Substitutions in a minibinder against a HutD family protein

A tryptophan in a loop, followed directly by a lysine and an asparagine, marks this site on a HutD family protein from Hyphomicrobiales. The binder was a helical miniprotein of 70 residues. All structures and outcomes described here came from computation, not from experiment.

Target sequence: MEILKASDRKPMPWKNGGGETIEIAVHPADASLETFDWRLSIATVAVDGPFSTFAGIDRTIAVLTGDGMDMRIDGEPQRLTPETAPFPFQGDSKTEAWLIGGPVRDLNIMSRRTTLRHRMERLDITAPTRIETEGGECLVLAVDACRVGDVVLDVYDVARLAPTSMPVTVEPQGRTRIFVIRLFAA

Starting binder: MTREERDEAFDQFLELKDAFEEFLDERGLSFDDLTGDEVLELAEEFFRERGLYDPQKAYIFFQFYAAQNQ

The two are predicted to dock like this:
């Protein structure tokens, strides 16, 4: 189990001052925005506007903090808040967002449609919860600090599990929110 | 800005995005190496060369283009 610490990350401010992006992980290592097979990121969005377009990429987005945003995806409205389930859409869709209130922080998983697929699940847990990889690479992101196996995850730390890894137990600290992302061959 | 005006601006962004990327490539420039001010200046020059110069439209295009790392 590899641990990706939030404290090791460097935010990348957008050139217009309207937000910033933190890349949590990318595959292959050192892949560019044009060459990745999959990418996990957190964005802070402080202004209304379009989402970047990623040809041949499937996305799932979840709101972590803020009041949420009203999205329009190929003309179809979708409201996302911290209580909305992770929302899948195509990265090559015409996508716009309007903030409902102040800045939003969101979690994004992207994968190349021809080689991979993904699932993102939000769990609000109050008891020990077993996480299985289901035969895919599995990423467990802590929204609240918790213990994963023998390791404590701080806020926005990620535990990375190989496809063949044995199940791990997540021990909550009170009511605890986590995200589980699984990646599979297409 | 009204929703209709924003939708029009976004459609214009989609129409011109690839041409702007070619404009940068022809000059040996990479978005990653440019500051926000430099991208804005290049967007203004791009609009001017195409006979589309309107400072507000160039600025809105810059706003959309420079947010591409979402």
């Amino acid at each position: 189990m590899e641990i990706l610490k939030a404290s090791d990350r460097k935010p990348m401010p957008w050139k217009n001052g309207g937000g910033e992006t933190i890349e949590i992980a990318v595959h292959p290592a050192d892949a560019s925005l044009e060459t990745f097979d999959w990418r996990l990121s957190i964005a802070t969005v402080a202004v209304d506007g379009p989402f970047s377009t990623f040809a041949g990429i499937d996305r799932t987005i979840a709101v972590l903090t803020g009041d949420g945003m009203d999205m329009r995806i190929d003309g179809e409205p979708q409201r996302l808040t911290p209580e909305t389930a992770p929302f899948p859409f195509q990265g090559d869709s015409k996508t716009e967002a309007w903030l409902i209130g102040g800045p939003v922080r969101d979690l994004n998983i992207m994968s190349r449609r021809t080689t991979l697929r993904h699932r993102m699940e939000r769990l609000d847990i109050t008891a020990p919860t077993r996480i299985e990889t289901e035969g895919g690479e599995c990423l467990v992101l802590a929204v609240d600090a918790c213990r994963v196996g023998d390791v404590v995850l701080d806020v926005y730390d990620v535990a990375r599990l190989a496809p063949t890894s044995m199940p791990v137990t997540v021990e909550p600290q009170g009511r605890t929110r986590i995200f589980v992302i699984r990646l599979f061959a297409a | 800005m009204t929703r209709e005006e924003r939708d029009e601006a976004f459609d214009q962004f989609l129409e011109l995005k690839d041409a702007f990327e070619e404009f940068l490539d022809e000059r040996g420039l990479s978005f990653d190496d440019l500051t926000g001010d430099e991208v804005l200046e290049l967007a203004e020059e791009f609009f001017r060369e195409r006979g589309l110069y309107d400072p507000q439209k160039a600025y809105i295009f810059f706003q959309f283009y420079a947010a591409q790392n979402q």

Each step made a few substitutions in the running best, initially the starting binder, and was compared with it.

The first step, R3F, F31E and L34Q, was predicted to make the binder worse at holding the target. In helix 1, Arg3 had rested on target Trp98, near the like-charged Arg72, while loop residues Phe31 and Leu34 had made backbone hydrogen bonds with target Lys15. The variant could not be placed reliably, so its new contacts were unknown.

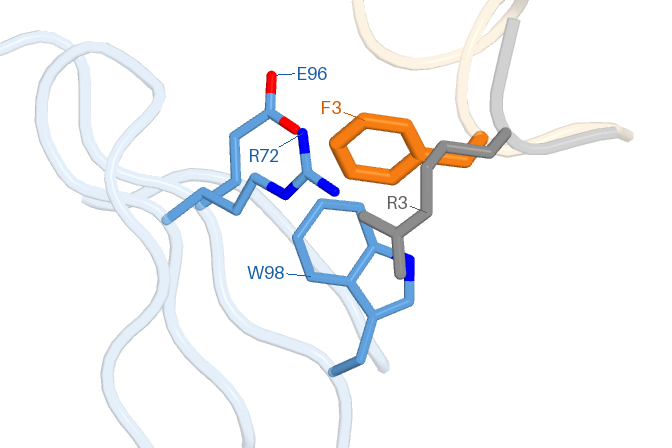
R3F near target Arg72, Glu96 and Trp98, with the old side chain gray, the new one orange and target residues blue. Here and below, any dashes link polar atoms that lie close in one sampled model; the discussion ignores those that don't recur across predictions.

With R3E, A67M and Q68E, predicted recognition of the target deteriorated. In the binder's C-terminal tail, Ala67 had touched target Trp14, and both it and Gln68 had backbone hydrogen bonds with target Ser52. Glu3 might have complemented target Arg72, but no trustworthy pose emerged to show it.

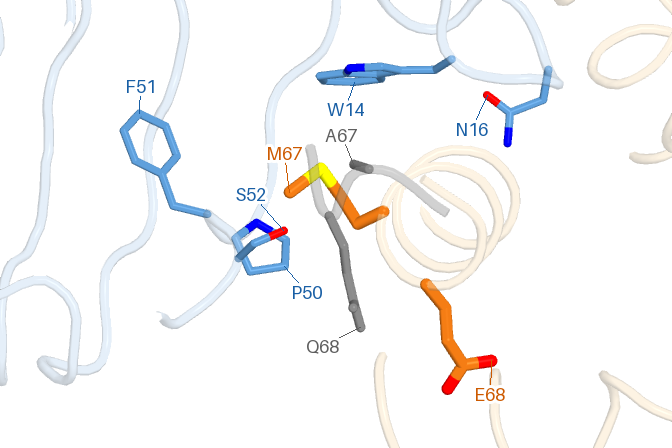
A67M and Q68E near target Trp14, Pro50 and Ser52.

After D32S, F62M and Q63A, the modelled interface was less stable. The binder's loop residue Asp32 had bonded through the backbone to target Lys15. In helix 3, Phe62 had leaned on target Asn16 and Gln63 had hydrogen-bonded to it. Alanine has no side-chain bonding group, though the uncertain pose left the cause open.

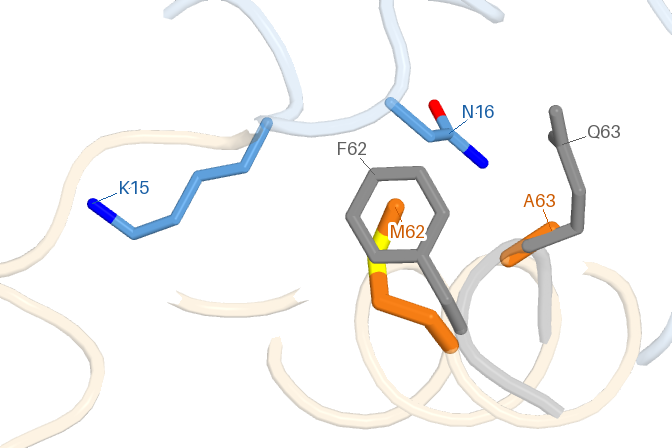
Q63A and F62M, overlaid on the earlier pose, near target Lys15 and Asn16.

The R3W, R6F and D7H form was expected to grip the target less tightly. In helix 1, Arg6 had lain against target Asp48 and Trp98, and Asp7 had sat near the like-charged target Glu96. Aromatic rings replaced three charged side chains, and no dependable binding geometry was found.

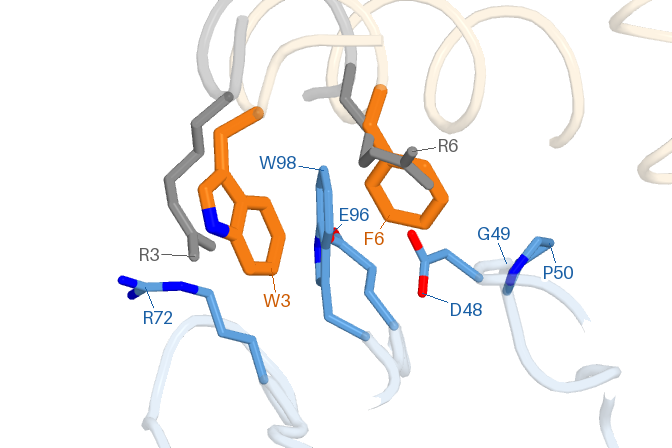
R6F and R3W near target Asp48, Arg72 and Trp98.

With D11E, L14A and D32G applied, predicted binding was reduced. Both helix 1 residues had met target Lys94, Asp11 through a salt bridge and Leu14 through packing. Alanine offers less nonpolar surface and glycine can loosen a loop, but the complex was too uncertain to test either explanation.

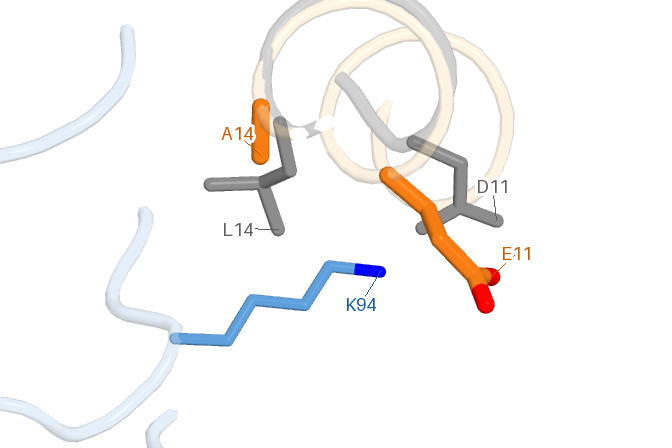
D11E and L14A, overlaid on the earlier pose, near target Lys94.

According to the prediction, R6L, F31M and G36D left the binder worse at holding the target. Phe31 had lain against target Lys15, which Gly36 in helix 2 only grazed, and Leu6 removed a positive charge beside target Asp48. The new contacts could not be established.

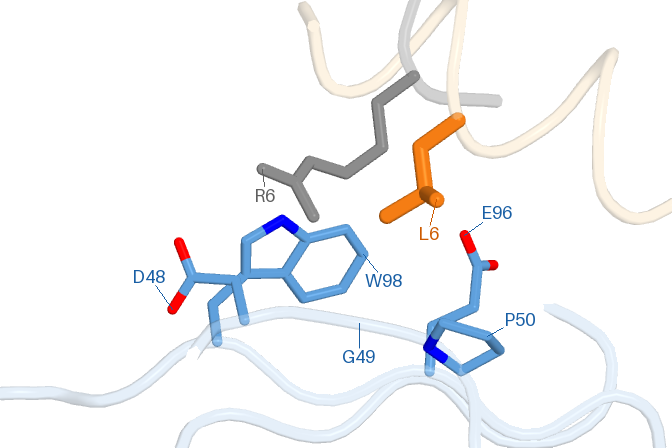
R6L near target Asp48, Glu96 and Trp98.

When R6K, F64L and Q68I were made, computed recognition declined. Lys6 kept the positive charge, while Leu64 removed a helix 3 ring that had rested on target Pro50. This variant also lacked a credible pose, and the starting binder remained the running best.

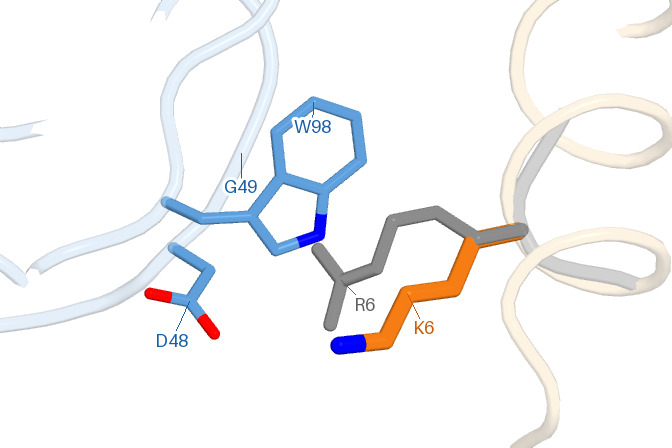
R6K, overlaid on the earlier pose, near target Asp48, Gly49 and Trp98.

The interface after L14F and N69P was predicted to be far more stable. Binder Leu14 had met only target Lys94, whereas Phe14 also covered Pro50 and Glu96. In the tail, Pro69 kept the backbone hydrogen bond with target Thr21, gave up the one with Ser52 and settled against Leu33. Binder Phe13 now reached target Pro50, although Asp11 lost its salt bridge. Broader packing and a stiffer tail may both have helped. Both substitutions were carried forward.

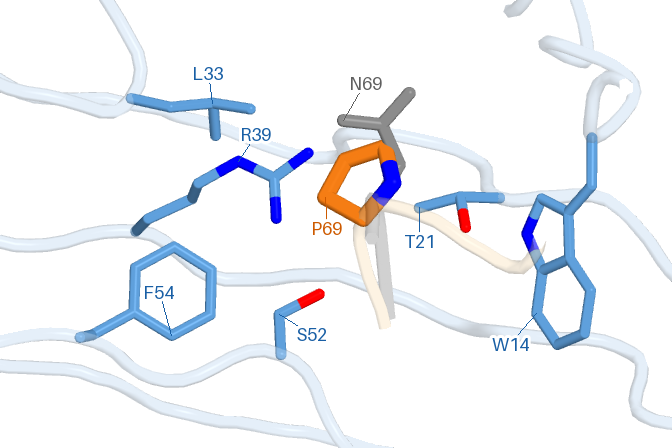
N69P near target Thr21, Leu33 and Ser52.

The F10Y and A66V form gripped the target far less tightly in the model. Tyr10 kept the helix 1 contacts of Phe10 with target Gly49, Pro50 and Glu96, adding hydrogen bonds to the backbone of Gly49 and Ala97. In helix 3, Val66 lost the main-chain bond that Ala66 had made with target Lys15, and binder Asp32 lost its bond there too. The branched valine may have fitted poorly, or the tyrosine hydroxyl may have been costly to bury.

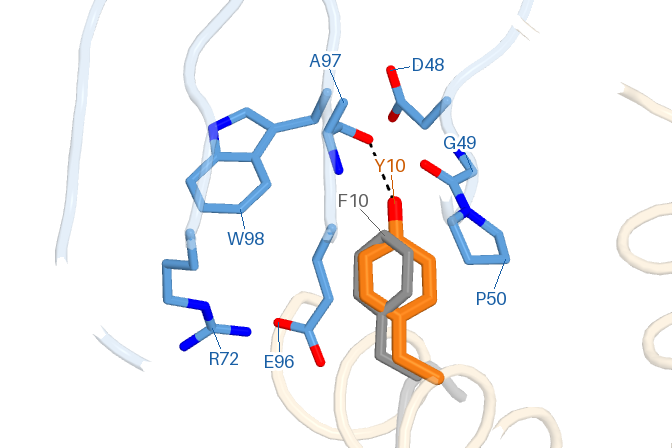
F10Y near target Gly49, Pro50 and Ala97.

With F13Y, D33Q and Q63M applied, binding was computed to be enhanced. Binder Tyr13 stayed on target Pro50, and Gln33 in the loop only brushed target Lys15, as the aspartate had. Met63 kept the backbone hydrogen bond with target Asn16 and added packing against it, a possible source of the gain. All three joined the running best.

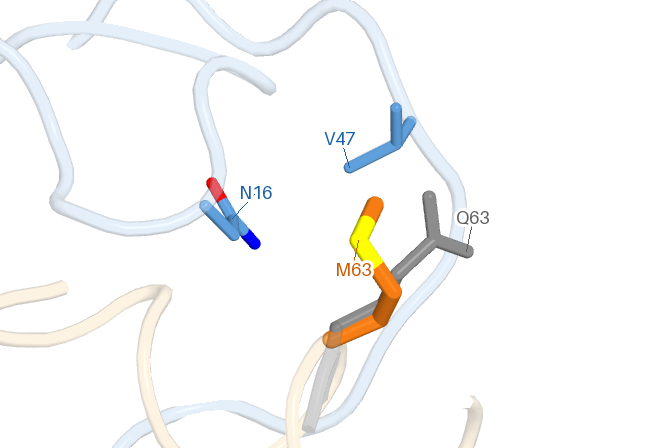
Q63M near target Asn16 and Val47.

F31Y and A67R were predicted to make the binder better at holding the target. Tyr31 met target Lys15 just as Phe31 had. Ala67 had touched only target Trp14, but Arg67 extended along Gly49 and Pro50 and hydrogen-bonded to their backbone. Arginine's long chain and multiple donors suit exposed carbonyls, making it the likelier contributor. Both were kept.

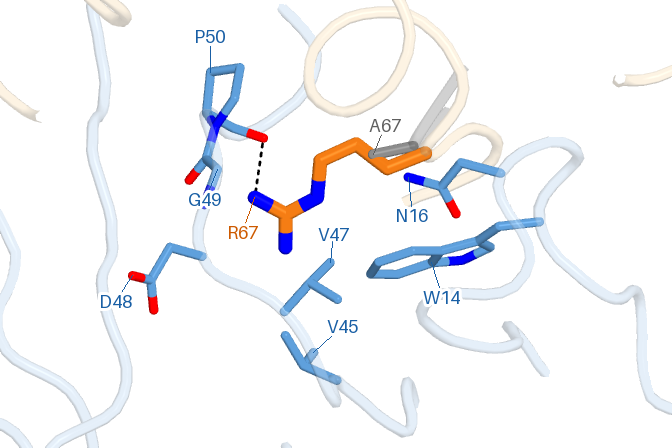
A67R near target Trp14, Gly49 and Pro50.

Once F14L, L34M and R67K were made, predicted recognition deteriorated sharply. Binder Leu14 withdrew from target Pro50 and Glu96, while Met34 preserved the backbone bond with Lys15. Lys67 still touched target Trp14 and bonded to Pro50, but lost Gly49, so charge alone apparently did not reproduce arginine's fit. The returning salt bridge between binder Asp11 and target Lys94 did not make up the difference.

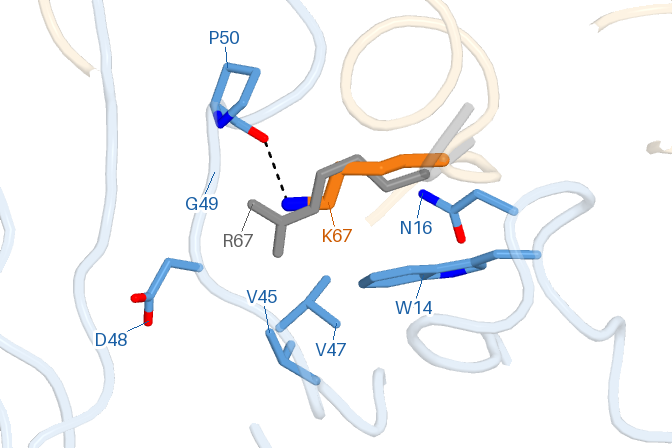
R67K near target Trp14, Gly49 and Pro50.

After F14L and P69D, the modelled interface was much less stable. Asp69 stayed beside target Thr21 and Leu33 and gained a salt bridge with Arg39. Binder Leu14, however, lost the phenylalanine's contacts and merely skimmed target Thr53, while Phe10 left target Gly49 and Trp98. The lost packing plausibly outweighed the new charge pair.

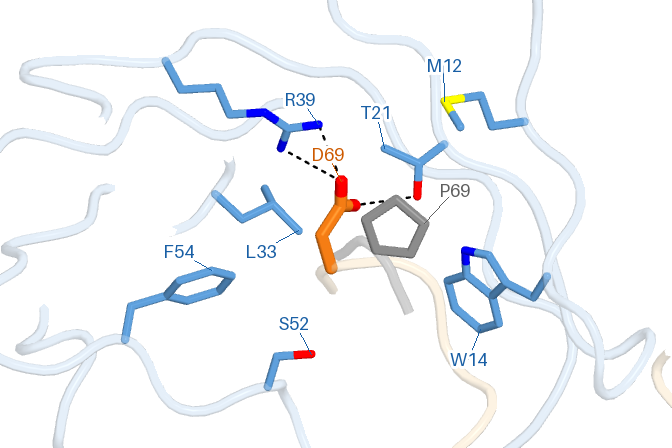
P69D near target Thr21, Leu33 and Arg39.

The F10W, A66S and R67A form was predicted to grip far less tightly. Trp10 touched the same target residues as Phe10. Ser66 lost the main-chain bond with target Asn16, and Ala67 gave up Gly49 and Pro50, retaining only Trp14. As in the Val66 variant, binder Asp32 lost its bond with target Lys15, suggesting that position 66 influences the neighboring loop.

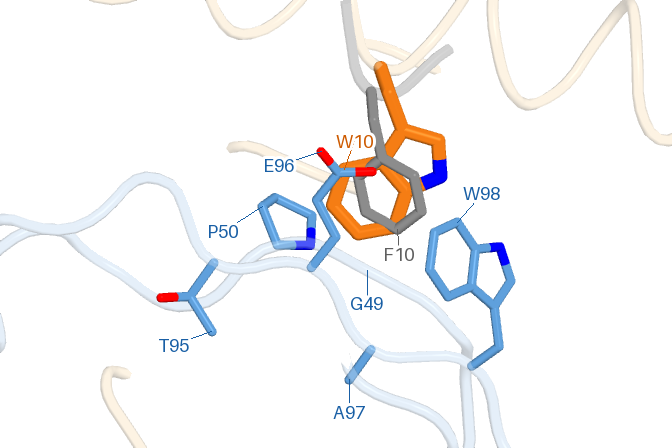
F10W near target Gly49, Pro50, Glu96 and Trp98.

With F10L and Q70V applied, expected binding was reduced. Leu10 kept target Pro50, Glu96 and Trp98 but no longer reached Gly49. At the binder's C-terminus, Gln70 had touched target Trp14 and Phe51, whereas Val70 met only Phe51. Both smaller side chains probably left some surface uncovered.

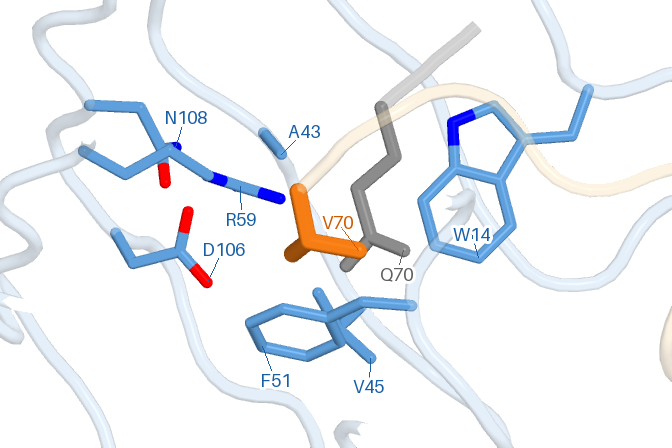
Q70V near target Trp14, Val45 and Phe51.

According to the prediction, D37P, Q68G and Q70H made the binder better at holding the target. Position 37 in helix 2 had no lasting contact before or after, and position 68 stayed peripheral. His70 retained target Trp14 and Phe51, reached Ala43, Val45 and Asp106, hydrogen-bonded to Asp106, and made backbone bonds with Ser52 and Arg59. A ring with polar nitrogens seems suited to this partly nonpolar pocket, and glycine may have eased its approach. All three were carried forward.

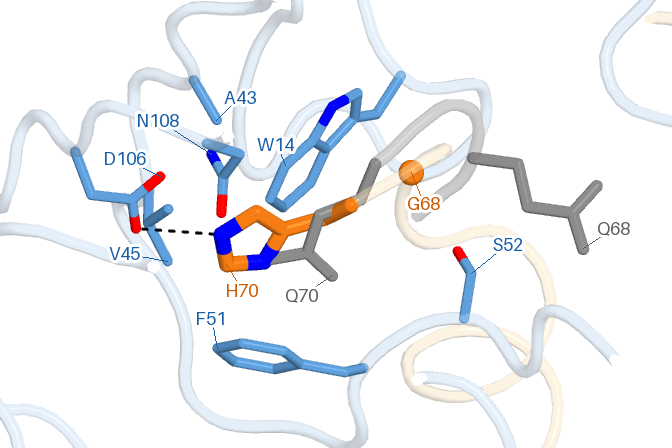
Q70H and Q68G near target Trp14, Phe51, Ser52 and Asp106.

When F14L and P69D were made on this new background, computed recognition deteriorated greatly. Binder Leu14 kept only target Lys94. Asp69 matched proline's contacts with target Thr21 and Leu33, this time without a salt bridge, and presumably left the tail more flexible.

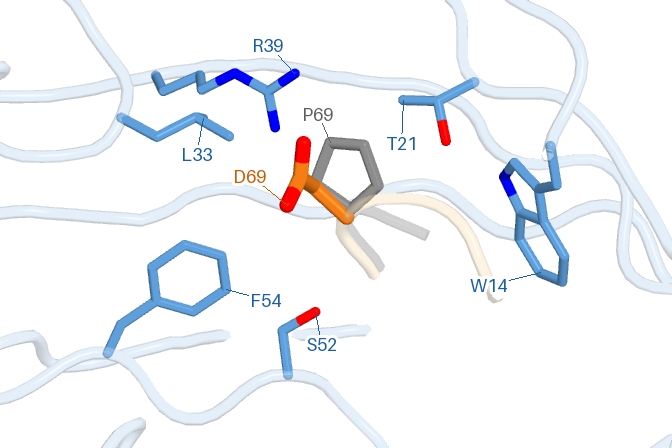
P69D near target Thr21, Leu33 and Arg39.

The interface after F14L and L34Q was predicted to be less stable. Gln34 preserved the backbone bond with target Lys15, and binder Arg6 gained a salt bridge with target Asp48. Yet binder Leu14 again lost target Pro50 and Glu96, and Phe10 lost Gly49 and Trp98. This pointed to the value of Phe14, although F14L was never tested alone.

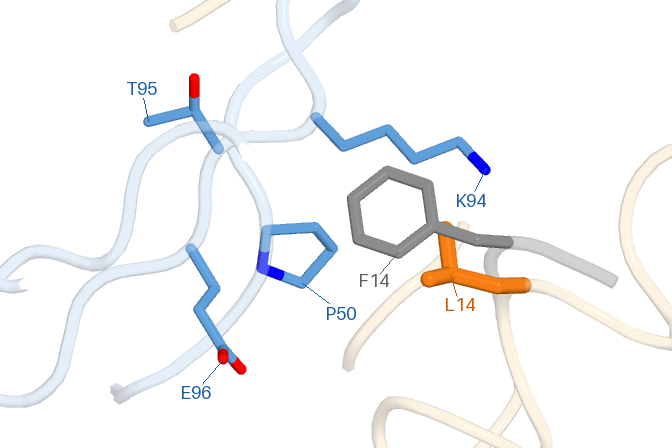
F14L near target Pro50, Lys94 and Glu96.

The best design overall combined F13Y, L14F, F31Y, D33Q, D37P, Q63M, A67R, Q68G, N69P and Q70H. It had a confidently modelled interface and was predicted to bind far better than the starting binder.

Final binder: MTREERDEAFDQYFELKDAFEEFLDERGLSYDQLTGPEVLELAEEFFRERGLYDPQKAYIFFMFYARGPH

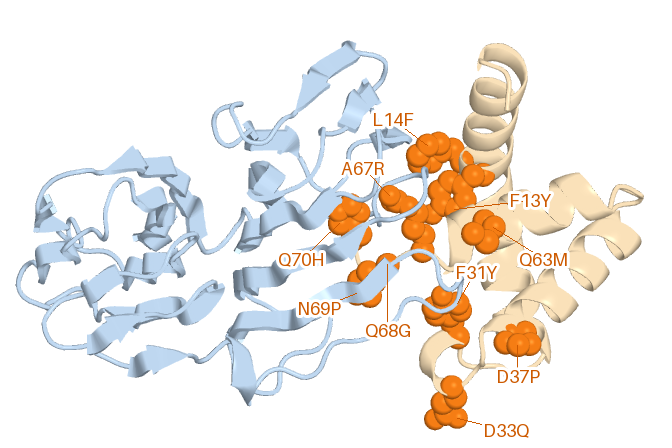
The final complex, with the target pale blue, the binder pale orange and side chains that differ from the start as orange spheres.

Since substitutions came in groups, each positional preference is an inference. On helix 1, the predictions favored phenylalanine at binder positions 10 and 14 and an aromatic ring at 13, together surrounding target Pro50. Around target Lys15 and Asn16, they favored backbone bonds from binder residues 31, 32 and 34, methionine at 63 and a small alanine at 66. In the tail, they favored arginine at 67 along the target's Gly49 and Pro50 backbone, proline at 69 against Leu33, and histidine at 70 among Trp14, Phe51 and Asp106.

The predictions argued against shrinking binder side chains 14, 67 or 70, replacing Phe10, Ala66 or Pro69, and trading close packing for an extra salt bridge.